The acyl-coenzyme A thioesterase THEM4 presents a binder with a mixed chemical problem. The strands at this site expose hydrophobic and aromatic side chains right beside acidic and basic ones, so a nanobody has to cover the greasy parts without stranding the charges. All structures and outcomes here were computed, not measured.

Target: MGFMDYEDDQMCFVCGKQNADGLHLHFEMIGDDRIRTEFTPPKRFQGWKDILHGGIIATILDEVMVNGAYLRNIHAVTTKLEMRLRRPAAIGARLIFYGQIIKQDTRTVTTKAWAEQEDGTIVAEATGLLMKV

Starting nanobody: EVQLQESGGGLVQAGGSLRLSCAASGSIAKYGLAGWYRQAPGKQREVVAVINSGGNTLYVDSVKGRFTISRDNAKNTVYLQMNSLKPEDTAVYYCNVKRLDDGIYQEWGKGTLVTVSS

Residues are numbered sequentially along each chain, not by an antibody scheme. In the starting model, the binder's CDR1 and CDR3 loops surrounded target W114, CDR2 lay against target I30, and the framework met the target loop around D119.

## Round 1: L33R, T57S, G103R

Binder L33 rested on target R34, Y98 and W114, while T57 and G103 only grazed the surface. Together, L33R, T57S and G103R brought a large predicted loss, and the model could not place the binder reliably. Arginine beside target R34 may have been repelled, but no single change can be blamed.

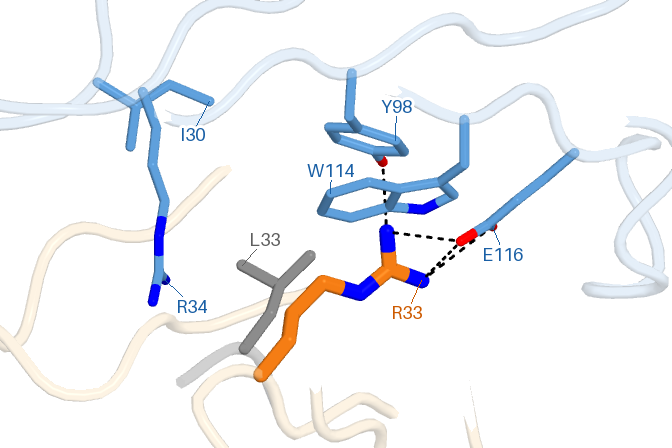
L33R near target R34, Y98 and W114, with the old side chain gray, the new one orange and target residues blue. Here and below, any dashes link polar atoms that lie close in one sampled model; some don't hold up in repeat predictions, and the text doesn't count them.

## Round 2: L58W

L58W enlarged a CDR2 leucine that touched target E28, I30 and R36. The model rated this design more likely to bind, and it became the running best. Tryptophan kept the packing on I30 and R36 and hydrogen-bonded to E28. Its broad ring and NH donor probably suited a patch that is part greasy, part acidic.

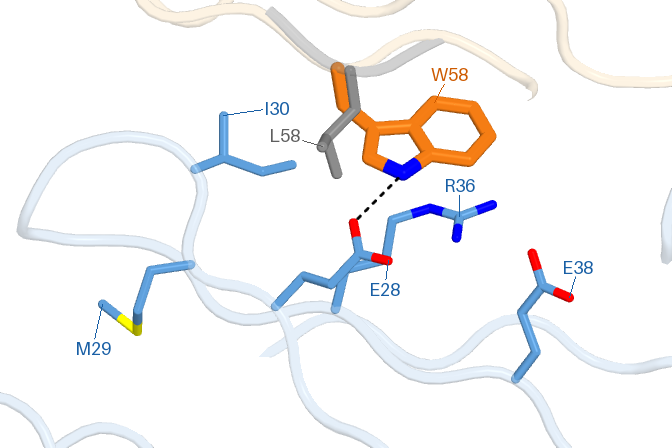
L58W beside target E28, I30 and R36.

## Round 3: I104Y

In CDR3, I104 nestled against target W114, I122 and E125, with backbone hydrogen bonds to R86 and E125. I104Y made the design far less likely to bind, by the model. No dependable complex emerged, perhaps because tyrosine was too large to fit without displacing that backbone.

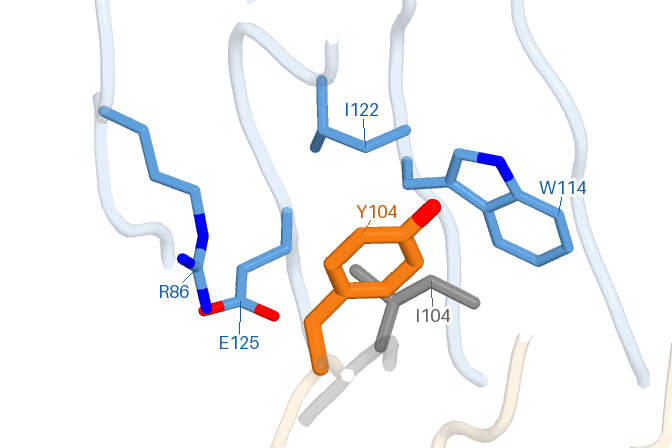
I104Y among target R86, W114, I122 and E125.

## Round 4: L100F

L100F put a ring where binder L100 touched target Q100, I102, K112 and W114. The prediction hardly moved, so leucine stayed. Phenylalanine held on to K112 and W114 but exchanged Q100 and I102 for E125 and T127, apparently an even trade.

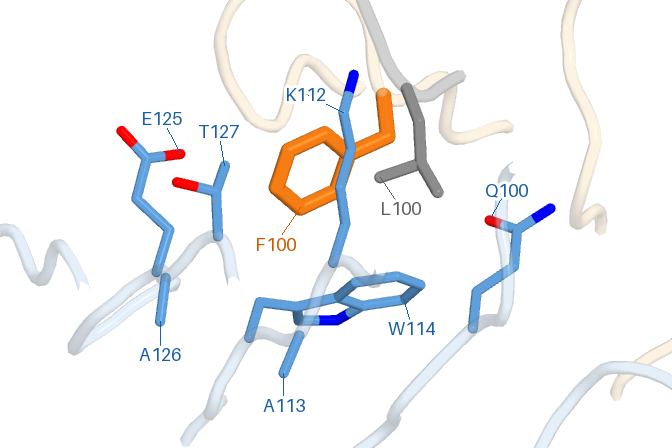
L100F with target Q100, K112, W114, E125 and T127.

## Round 5: N56L

Binder N56 lay against target I30 and G31, and N56L made it hydrophobic. A steep predicted loss followed, leaving the binder's position uncertain. Leucine might seem a natural partner for I30, but it may have fitted poorly beside the acidic turn that follows.

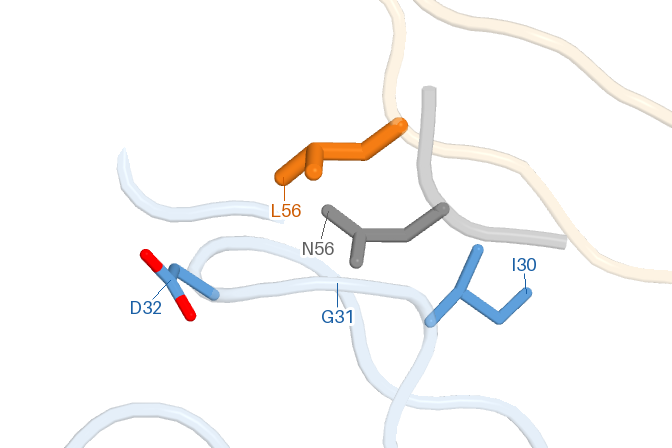
N56L next to target I30, G31 and D32.

## Round 6: K98V, L100Y, I104E

K98V, L100Y and I104E altered three CDR3 residues that touched target W114, with K98 also forming a salt bridge to target E116. The model judged binding far less likely and offered no trustworthy arrangement. Removing the bridge while adding an acid near target E125 could explain this, though the effects were not separated.

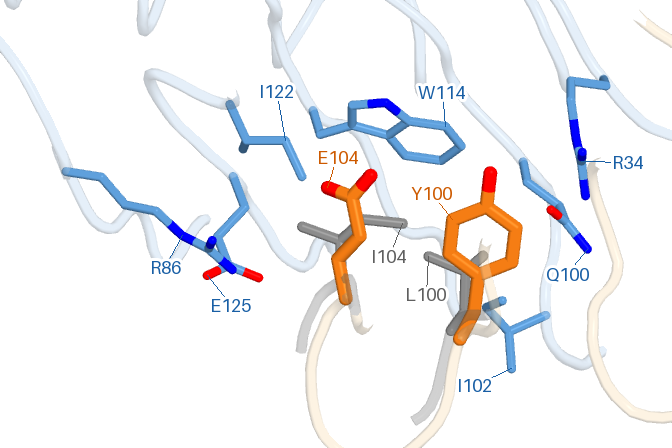
I104E and L100Y overlaid on the earlier pose, near target W114, I122 and E125.

## Round 7: N52K, L100F, I104E

Binder N52 touched target I30 and hydrogen-bonded to its backbone. N52K came with L100F and I104E, both at positions bordering target W114. The predicted loss was again large, with no clear binding mode. Since L100F alone had been neutral, suspicion falls on the new charges.

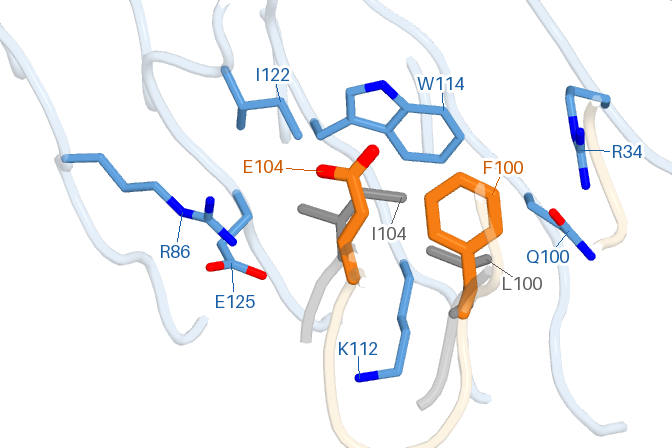
I104E and L100F overlaid on the earlier pose, near target K112, W114 and E125.

## Round 8: L100T

L100T put a smaller, polar residue in place of the leucine lying on target Q100, I102, K112 and W114. By the model, this variant was less likely to bind. Threonine hydrogen-bonded to target Q100 and made a backbone hydrogen bond to K112, but binder D101 lost its own bond to K112. The new bonds apparently did not repay that loss and the reduced packing.

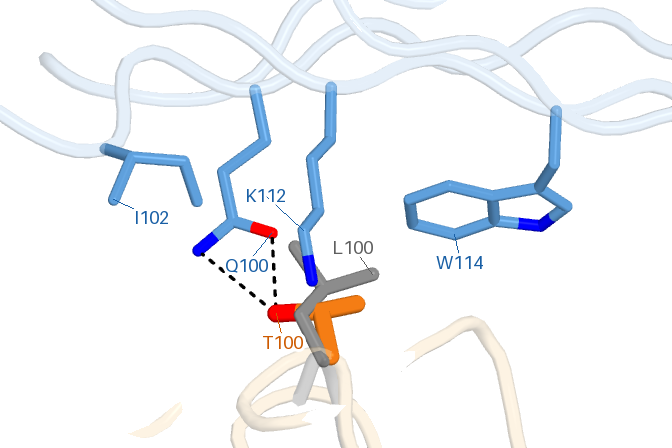
L100T against target Q100, I102, K112 and W114.

## Round 9: T57A

T57A trimmed a CDR2 residue that only brushed target I30. It gave a predicted gain and joined L58W in the running best. Alanine made equally little contact, so the interface offers no clear explanation.

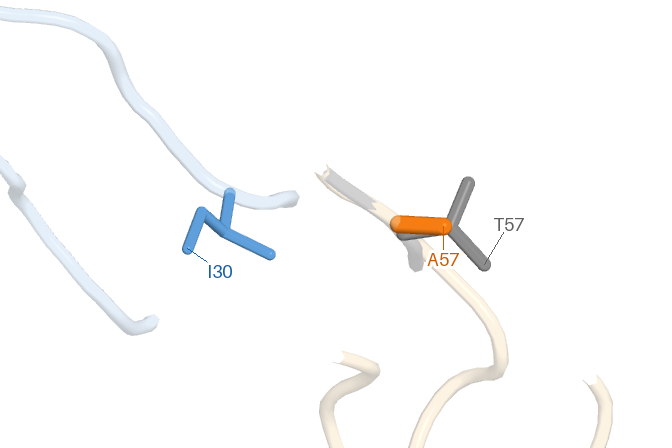
T57A near target I30.

## Round 10: V50T, N52L, K98E

Binder V50 skimmed target I30 and Y98, N52 hydrogen-bonded to target I30 and D33, and K98 paired with target E116. With V50T, N52L and K98E, modelled binding became far less likely and the complex was poorly defined. Leucine cannot make asparagine's side-chain hydrogen bonds, and glutamate should repel E116, so either may have contributed.

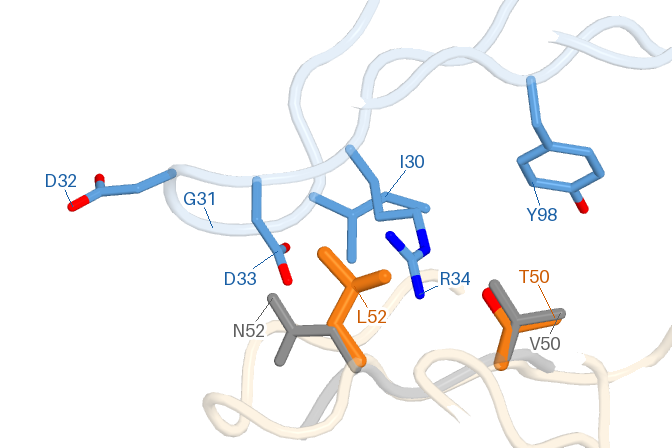
N52L and V50T overlaid on the earlier pose, near target I30, D33 and Y98.

## Round 11: N56G, L100F, Y105K

This round combined N56G, L100F and Y105K. Binder N56 had touched target I30 and G31, L100 had met target Q100, K112 and W114, and Y105 had no lasting contact. The result was a predicted gain, and all three changes entered the running best.

F100 spread across target K112, W114, E125 and T127 and made a backbone hydrogen bond to K112. G56 hardly reached the target, K105 found no steady partner, and binder N52 lost its packing on I30 and its bond to D33. Because L100F alone had changed little, the gain may have come from the other changes or from the combination.

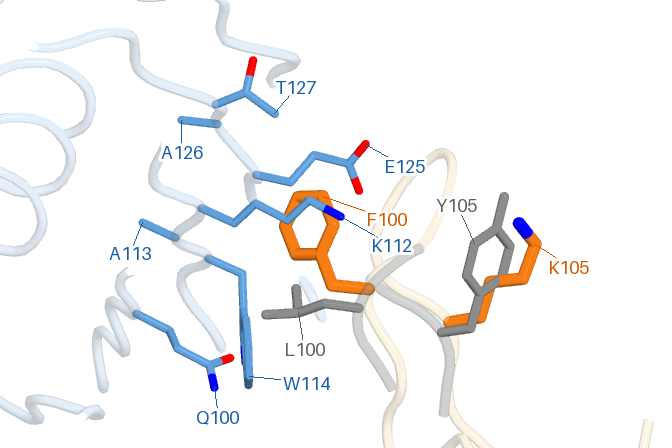
L100F and Y105K, shown with target K112, W114, E125 and T127.

## Round 12: K98E

K98E reversed the charge of the binder lysine that leaned on target W114 and paired with E116. On its own it caused a large predicted loss, and the model found no convincing placement. Most likely an attraction had become a repulsion.

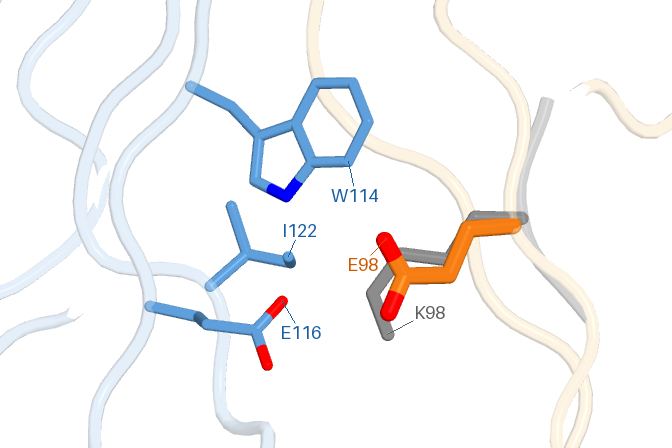
K98E overlaid on the earlier pose, beside target W114, E116 and I122.

## Round 13: D101W

D101W replaced a CDR3 aspartate that made a backbone hydrogen bond to target K112. The model found this design far less likely to bind and could not settle on a complex. A backbone contact still depends on loop shape, which the bulky ring may have disturbed.

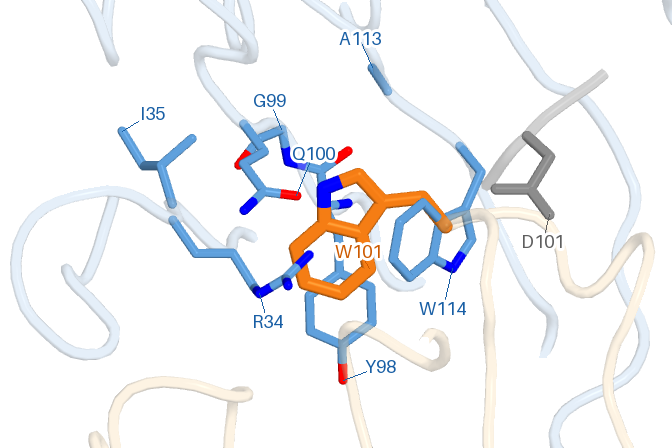
D101W with target R34, Y98, Q100 and W114.

## Round 14: V50M

V50M lengthened a binder side chain in only glancing contact with target I30 and Y98. The predicted loss was large. Methionine just reached Y98, and although binder N52 regained its bond to target D33, packing was lost between binder L33 and target Y98, binder E46 and target E118, and binder F100 and target E125. The extra length may have nudged the whole nanobody out of place.

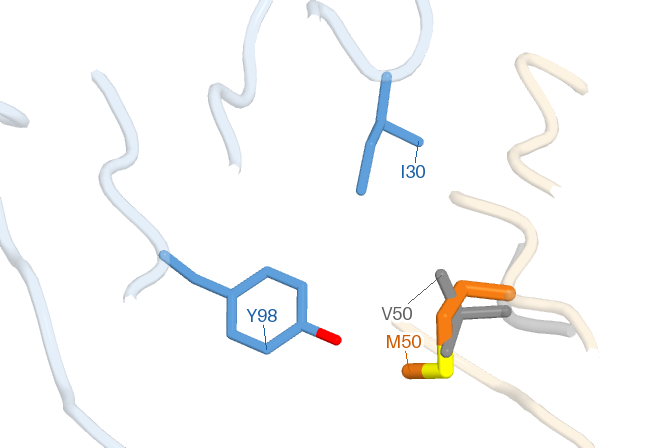
V50M near target I30 and Y98.

## Round 15: K98N

K98N put a short, neutral residue in place of the lysine contacting target W114 and E116. This too was a large predicted loss, without a reliable structure for the pair. Avoiding repulsion was evidently not enough, which suggests the site needed lysine's charge, its reach, or both.

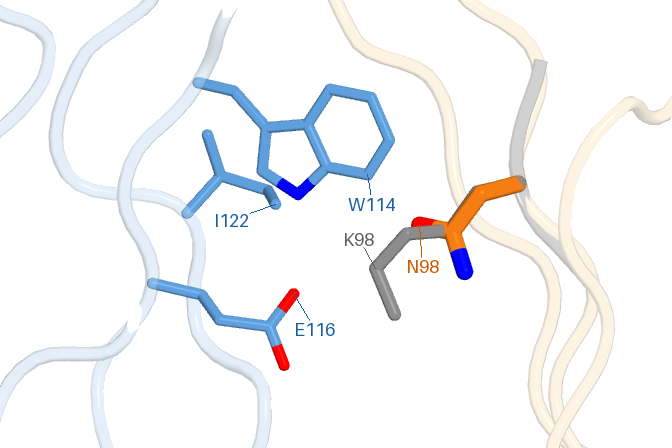
K98N overlaid on the earlier pose, beside target W114 and E116.

## Round 16: L33D, A57V, I104M

L33D, A57V and I104M changed the binder leucine on target R34, Y98 and W114, the alanine near I30, and the isoleucine on W114, I122 and E125. The variant was less likely to bind, by the model, and was dropped.

Binder D33 formed a salt bridge with target R34 but gave up the leucine's packing. V57 stayed marginal, and M104 kept its backbone bonds but no longer packed against E125. Binder G32 also lost its bond to R34, and K98 its contact with W114. The new salt bridge probably could not offset so much lost contact.

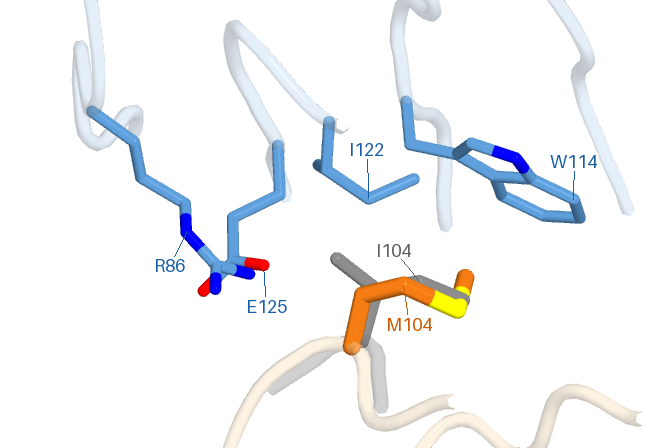
I104M among target R86, W114, I122 and E125.

## What the target wants

The best design overall came from round 11 and carried N56G, T57A, L58W, L100F and Y105K. The model placed it confidently and rated it far more likely to bind than the starting nanobody.

Final nanobody: EVQLQESGGGLVQAGGSLRLSCAASGSIAKYGLAGWYRQAPGKQREVVAVINSGGGAWYVDSVKGRFTISRDNAKNTVYLQMNSLKPEDTAVYYCNVKRFDDGIKQEWGKGTLVTVSS

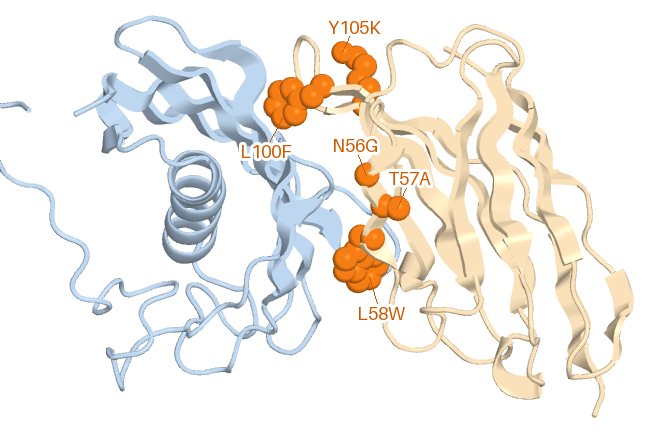
The final complex, with the target pale blue, the binder pale orange and the changed side chains as orange spheres.

The predictions favor a binder that encloses target W114 with positions 33, 98, 100 and 104. Lysine at 98, paired with target E116, has the clearest support. Position 100 takes leucine or phenylalanine, while leucine at 33 and isoleucine at 104 were never bettered, though most alternatives came in groups.

In CDR2, the predictions favor tryptophan at 58 against target E28, I30 and R36, and alanine at 57. Glycine at 56 and asparagine at 52 are supported only by combined changes. The best design also retained the CDR3 backbone bonds to target R86, K112 and E125, and the hydrogen bonds from framework Y37 and R45 to target E116 and D119.

The model argues against extra bulk at binder positions 50, 101 and 104, leucine at 56, a short neutral or acidic residue at 98, and trading hydrophobic packing around target W114 for new polar contacts.